Designing a minibinder for a FadR/GntR family transcriptional regulator

The target is a FadR/GntR family transcriptional regulator from Alphaproteobacteria.

Target sequence: MPVKETLLVEGATPPDLMRSRLILEPQVAAEAAQHADKSDVIKLRSKVAGGRAARDRSECEQADDAFHRAIAETSRNPVLVGFLIYLSGARRRVVWQREWDRTYRRIAPNEFQTIHSDQHSKIVDAIEAGDPAAALRAMEAHLKSIEVMILDSRPHQRRE

Starting binder sequence: SKAERIAARQARIKQLYEQMQQTFQQMMSLDDQLEALFEANADSDEDDEEFEEEARSLVQQINSLFYQFLSKLQEVAKLLAENAADAQ

Predicted complex (target, then binder):
């Protein structure tokens, strides 16, 4: 592994990235619910539809980024938008992708199209209703569900 | 009063978001410096202690700012929850 890629892994781990999402994104969804208008909701629905149409890992990742970015833009809070974009950039780096695979499993495209996109739709429902507490809870539940799904296949590896 | 406590928390939330913006700008500046450092050493596969020390220092500074940002965001979330409780 090149020195550059190795040093970048030392800066932020996949669990750190996951923890930061759990702190940030529920609050982003709550703020989006306070500010969303009809055109925001239409845009969010189109991002959910994009996720249901995603056919491979790359398309799923792009659809996920597009959805969460659209929610952040709906929040009208540039600090939250900026940091969420930064986290998306960090996740796309090769060294973080490799370290992710050592730590977690990946959500399969069929899981993304169905379970994951259903959860995205529930977040949009709360935002459309203008209910910040419901939006917060829906995003938090979504991220906790992801955390469970990405850890399920790891606990039985043994060390000698 | 309750209204005064809510207003004080809102002022603190605004201050925290301003600090978070400054922290994020510092992170982006350091990330640019790190990228420039790697570009200046792009064709080296030799052990270069000075390069590695400088790169590690930049990464450690970015990591410190990353956790400072998250700490401030957690405080914002707490203050918002307290204001929501007082508003009910």
């Amino acid at each position: 592994m090149p020195v550059k890629e190795t040093l970048l892994v030392e800066g932020a781990t996949p669990p750190d990235l996951m923890r930061s999402r759990l702190i940030l994104e529920p609050q982003v969804a709550a703020e989006a619910a306070q500010h969303a208008d009809k055109s925001d909701v239409i845009k969010l629905r189109s991002k959910v539809a994009g996720g249901r149409a995603a056919r491979d890992r790359s398309e799923c990742e792009q659809a996920d980024d597009a959805f969460h970015r659209a929610i952040a833009e709906t929040s009208r809070n540039p600090v939250l938008v900026g940091f969420l974009i930064y986290l998306s950039g960090a996740r796309r780096r090769v060294v973080w992708q490799r370290e992710w695979d050592r730590t977690y499993r990946r959500i399969a495209p069929n899981e993304f199209q169905t379970i994951h996109s259903d959860q995205h739709s529930k977040i949009v429902d709360a935002i459309e209703a203008g209910d910040p507490a419901a939006a917060l809870r829906a995003m938090e539940a979504h991220l906790k569900s992801i955390e469970v799904m990405i850890l399920d296949s790891r606990p039985h590896q043994r060390r000698e | 009063s309750k209204a005064e406590r809510i207003a004080a928390r809102q002022a603190r939330i605004k201050q925290l978001y301003e600090q978070m913006q400054q922290t994020f700008q510092q992170m982006m500046s350091l990330d640019d410096q790190l990228e420039a450092l790697f570009e200046a050493n792009a064709d080296s596969d030799e052990d270069d202690e000075e390069f590695e020390e400088e790169a590690r220092s930049l990464v450690q500074q970015i990591n410190s700012l990353f956790y400072q940002f998250l700490s401030k965001l957690q405080e914002v979330a707490k203050l918002l929850a307290e204001n929501a409780a007082d508003a009910q």

All structures and outcomes here are computed rather than measured, with each change judged from a prediction of the interface.

1. Problem: Is predicted binding to the target lower or higher after the binder substitutions Gln21Ser, Glu35Thr and Ala55Lys? Solution: Lower, so the starting sequence remains the working design. Originally, Gln21 grazes target Val79, Ala55 grazes target Leu7, and Glu35 has no steady partner. The variant cannot be placed reliably on the target, and these faint contacts do not explain the loss.

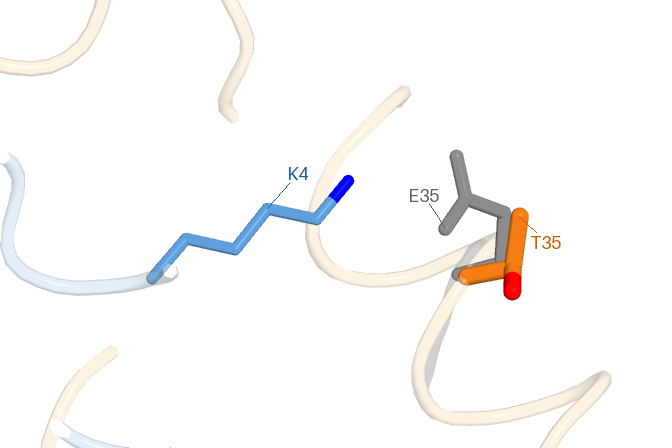
Glu35Thr near target Lys4, with the variant laid onto the earlier pose, the old side chain gray, the new one orange and the target residue blue. The close-ups each come from a single predicted structure, whose polar contacts are dashed; a bond that most other predictions lack is treated as absent in the text.

2. Problem: Does modelled binding get worse or better with the Tyr67Leu variant? Solution: Far worse, and the variant is dropped. Tyr67, on the binder's second helix, hydrogen-bonds to target Asp16. Leucine's side chain cannot make that bond, and no dependable complex emerges. A purely hydrophobic group probably sits poorly beside this charged patch.

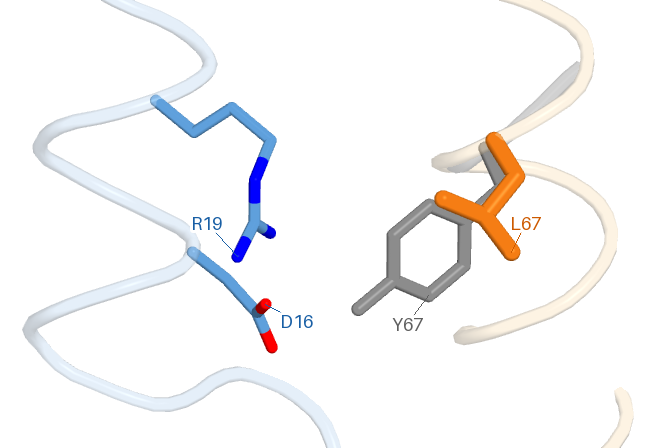
Tyr67Leu beside target Asp16 and Arg19.

3. Problem: Does the Phe66Ile variant retain less predicted affinity than the working design? Solution: No, it holds far more and becomes the working design. Phe66, on the second helix, packs against target Ser20, Phe83 and Leu87, whereas isoleucine only brushes target Phe83 and Tyr86. Elsewhere, binder Asp31 gains contact with target Tyr86, and binder Leu73 with target Gln27 and Leu80. The smaller side chain may let both helices settle more closely.

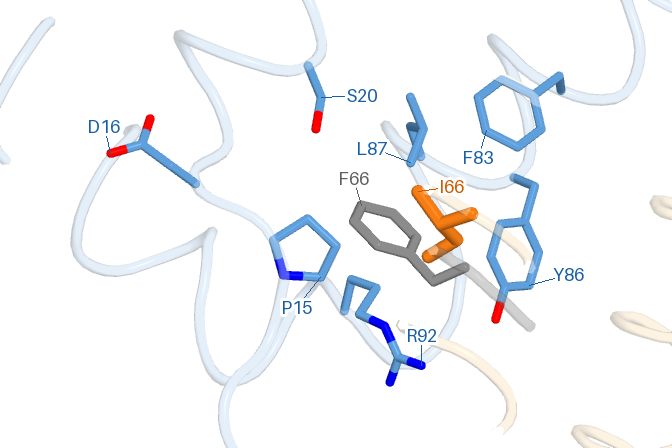
Phe66Ile among target residues including Ser20, Phe83, Tyr86 and Leu87.

4. Problem: Do Ile66Tyr and Phe69Tyr together leave predicted binding intact? Solution: No, they impair it severely, and neither is kept. In the working design, Ile66 lightly touches target Phe83 and Tyr86, while Phe69 rests on target Val79 and Phe83. The variant's placement is uncertain. Renewed bulk at position 66, or hydroxyl groups on a hydrophobic surface, could be responsible.

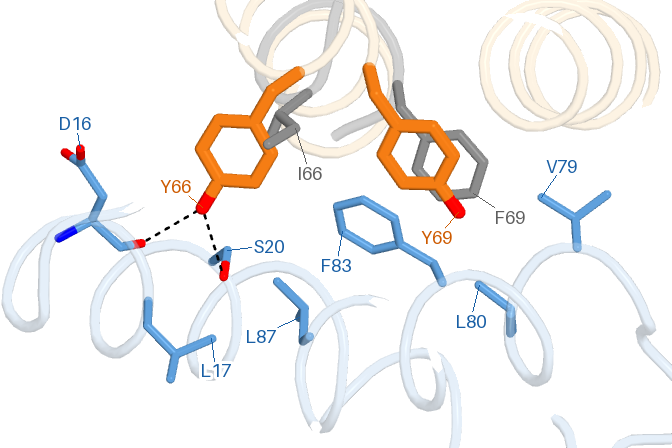
Ile66Tyr and Phe69Tyr with target residues including Ser20, Val79, Phe83 and Leu87.

5. Problem: Is computed binding lower or higher after Leu34Gln, Asn41Thr and Ile62Thr? Solution: Lower, so the working design stands. Two first-helix positions that lacked steady partners acquire them: Gln34 meets target Leu8, and Thr41 makes a backbone hydrogen bond to target Lys4. Position 62 skims target Tyr86 either way. The contacts do not explain the decline, though losing two hydrophobic side chains might loosen the binder's own packing.

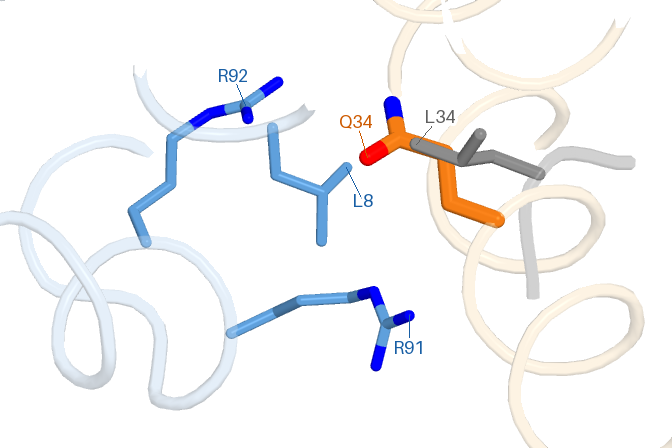
Leu34Gln with target Leu8, Arg91 and Arg92.

6. Problem: Is binding expected to get worse or better with Asn63Lys? Solution: Better, and the substitution is carried forward. Asn63, on the second helix, has no steady target contact. The longer, positively charged lysine forms a salt bridge with target Asp16 and a hydrogen bond to the backbone of target Glu10. Binder Val59 also gains contact with that glutamate. Reach and charge both seem to suit this acidic region.

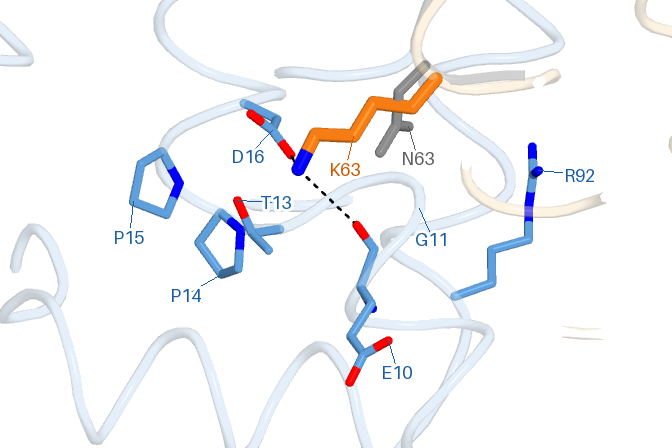
Asn63Lys with target residues including Glu10, Gly11 and Asp16.

7. Problem: Does the Glu50Asp variant retain less modelled affinity than the working design? Solution: No, it retains about the same and is not adopted. Neither residue at this second-helix position holds a steady contact with the target, so shortening the side chain while keeping its charge plausibly matters little.

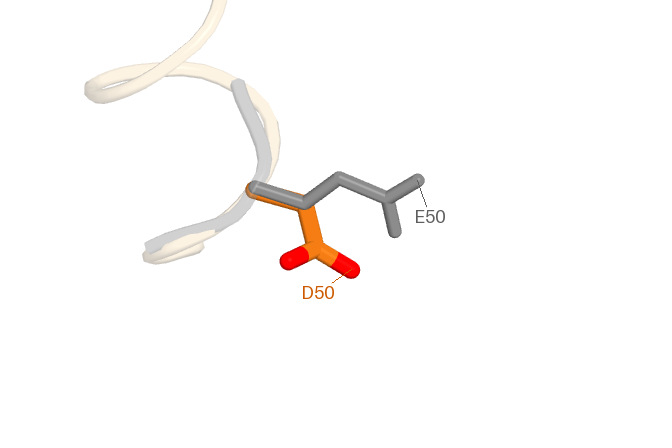
Glu50Asp, with no target residue close enough to draw.

8. Problem: Does Ile66Phe leave computed binding intact? Solution: No, it weakens it greatly, so isoleucine stays. In the current working design, Ile66 packs against target Phe83 and Leu87. Phenylalanine touches both and adds target Ser20, so more contacts need not mean a better fit. The ring may be too bulky for the neighbouring side chains to seat well.

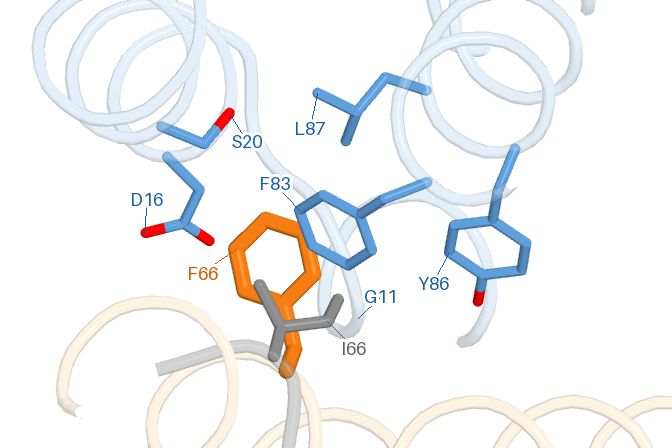
Ile66Phe with target residues including Ser20, Phe83 and Leu87.

9. Problem: Is predicted binding lower or higher after the binder substitutions Asp31Gln, Tyr67Asn and Leu80Gln? Solution: Higher, and all three enter the working design. Gln31 keeps the packing against target Tyr86 and adds a hydrogen bond to it. Asn67 hydrogen-bonds to target Arg19, replacing tyrosine's packing there and its bond to target Asp16. Gln80 hydrogen-bonds to target Gln27, which leucine only grazed. Binder Lys63 loses its salt bridge but gains contact with target Gly11. The new polar pairings may help, although their shares cannot be separated.

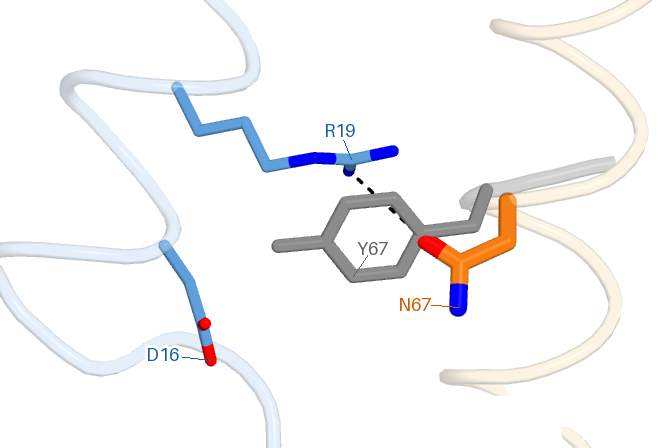
Tyr67Asn beside target Asp16 and Arg19.

10. Problem: Does modelled binding get worse or better with Glu53Ser? Solution: Most likely neither, and the working design is unchanged. Position 53, on the second helix, lacks a steady target partner before and after. The hydrogen bond from binder Asn67 to target Arg19 disappears without evident cost, suggesting that it contributes little.

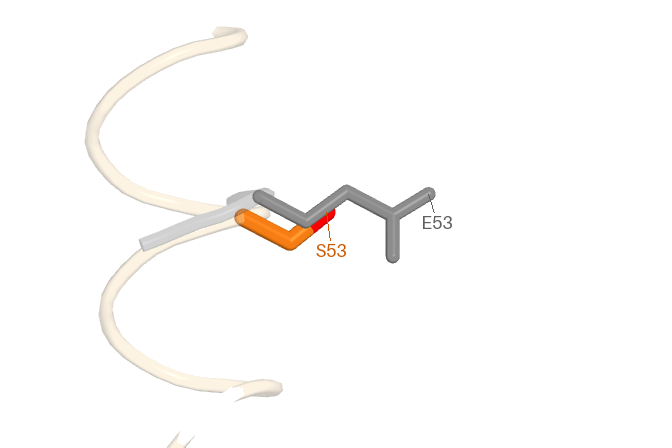
Glu53Ser, with no target residue near enough to show.

11. Problem: Does the variant with Met28Leu, Lys63Arg and Gln80Asn retain less predicted affinity than the working design? Solution: No, it retains about the same and is set aside. Leu28 lies against target Tyr86 as methionine does. Arg63 keeps lysine's contacts and restores the salt bridge to target Asp16, while the shorter Asn80 loses the hydrogen bond to target Gln27. These effects may cancel, or each may be small.

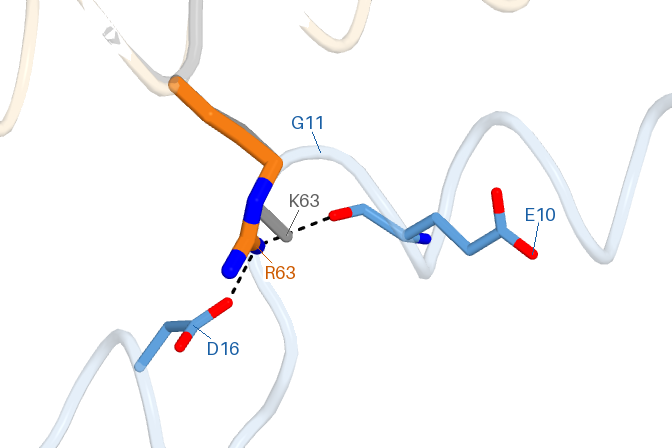
Lys63Arg with target Glu10, Gly11 and Asp16.

12. Problem: Do Phe24Leu and Val59Ile leave modelled binding intact? Solution: Yes, they improve it, and both are kept. On the binder's first helix, Leu24 preserves the packing against target Gly82 and Phe83 but gives up target Tyr86. Ile59 stays on target Leu7 and leaves target Glu10. Binder Ser44 gains a backbone hydrogen bond to target Lys4, and binder Phe51 meets target Leu7. The pair may seat the binder better against the target's N-terminal helix.

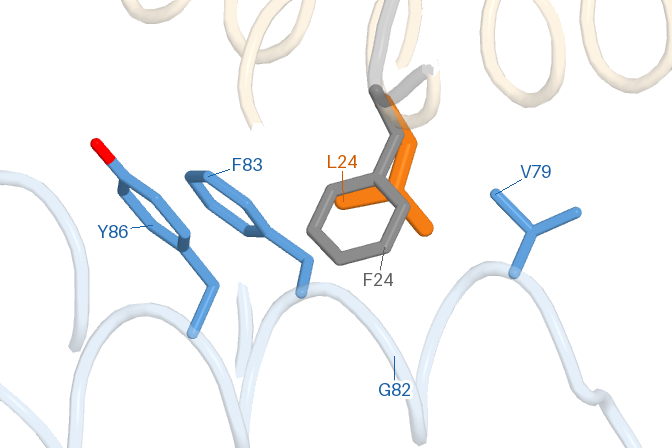
Phe24Leu with target Val79, Gly82, Phe83 and Tyr86.

13. Problem: Is computed binding lower or higher after the binder substitutions Leu24Phe and Ile66Phe? Solution: Lower, so neither is kept. Phe24 adds contact with target Tyr86, as does binder Met28, and Phe66 adds target Ser20 and Leu87. However, three polar links vanish: binder Gln31 to target Tyr86, binder Glu35 to target Arg93, and binder Ser44 to target Lys4. The rings seem to gain local packing at the expense of fit elsewhere.

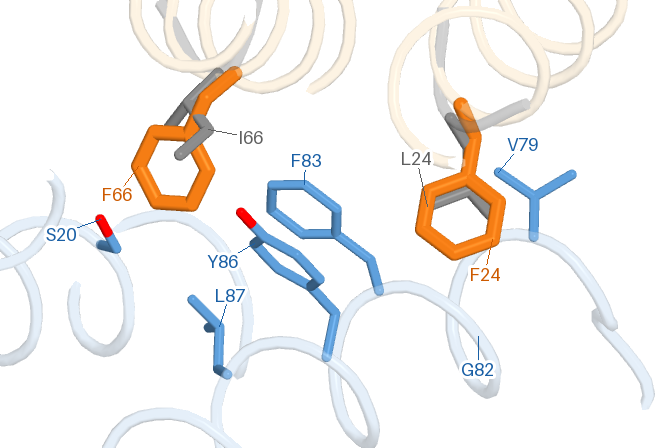
Leu24Phe and Ile66Phe with target residues including Ser20, Phe83, Tyr86 and Leu87.

14. Problem: Is binding expected to get worse or better with Leu73Pro and Gln80Asn? Solution: Worse, and the working design stands. Leu73 nestles among target Ile23, Leu24, Gln27 and Leu80, and proline keeps only target Leu24. Asn80 loses the bond to target Gln27. Binder Ile66 and Gln74 also lose their packing, although binder Phe69 gains target Leu24. Proline probably distorts the second helix, but it is not tested alone.

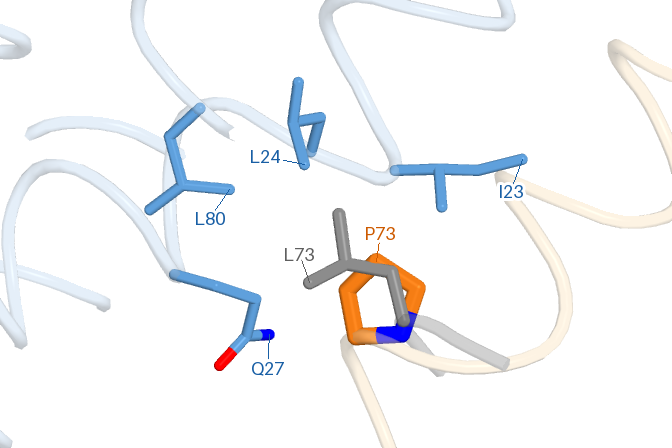
Leu73Pro with target Ile23, Leu24, Gln27 and Leu80.

15. Problem: Does the binder variant with Leu24Phe, Gln31Asp and Ala42Pro retain less predicted affinity than the working design? Solution: Yes, it retains less and is dropped. Binder Phe24 and Met28 gain contact with target Tyr86. Asp31 loses the hydrogen bond to that tyrosine and takes over the salt bridge to target Arg93 from binder Glu35. In the binder's loop, Pro42 loses alanine's light touch on target Lys4, and binder Asn41 and Ser44 lose their backbone hydrogen bonds to it. Proline may reshape the loop, though any of the substitutions could contribute.

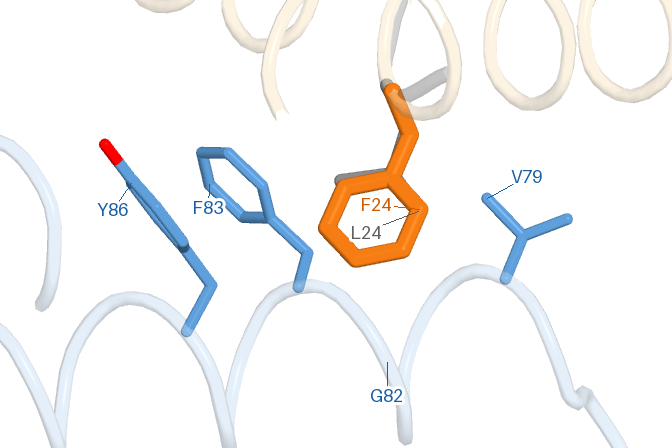
Binder Leu24Phe with target Val79, Gly82, Phe83 and Tyr86.

The best design overall is variant 12, which carries Phe24Leu, Asp31Gln, Val59Ile, Asn63Lys, Phe66Ile, Tyr67Asn and Leu80Gln. It is predicted to bind far better than the starting design, with a confidently modelled interface.

Final binder sequence: SKAERIAARQARIKQLYEQMQQTLQQMMSLQDQLEALFEANADSDEDDEEFEEEARSLIQQIKSLINQFLSKLQEVAKLQAENAADAQ

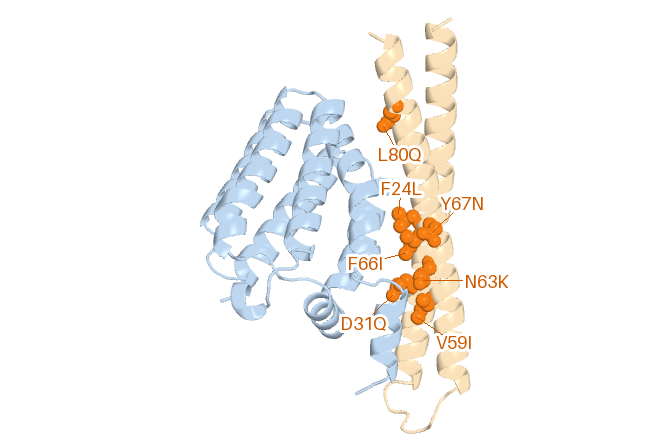
The final complex, with the target pale blue, the binder pale orange and the side chains that differ from the start shown as orange spheres.

The predictions favor a hydrophobic centre without excess bulk. Binder Tyr17, Met20, Leu24, Met27, Ile66 and Phe69 cover the target helix bearing Val79, Phe83 and Tyr86, while binder Leu70 and Leu73 pack around target Ile23. The clearest preference is for isoleucine over phenylalanine at binder position 66. Leucine at binder position 24 also appears favorable, though it is only tested in combination.

Around that centre, they favor polar side chains. Binder position 63 suits a long, positive residue near target Glu10 and Asp16, and binder position 67 seems to need a polar group. Glutamines at binder positions 31 and 80 reach target Tyr86 and Gln27, with support only from combined substitutions. At the target's N-terminal helix, binder Phe38, Phe51 and Ile59 cover target Leu7, and binder Asn41 and Ser44 make backbone hydrogen bonds to target Lys4.

The predictions argue against an aromatic ring at binder position 66, leucine at 67 and, less certainly, proline at 73 or 42. They also caution against accepting extra local packing when contacts elsewhere are lost.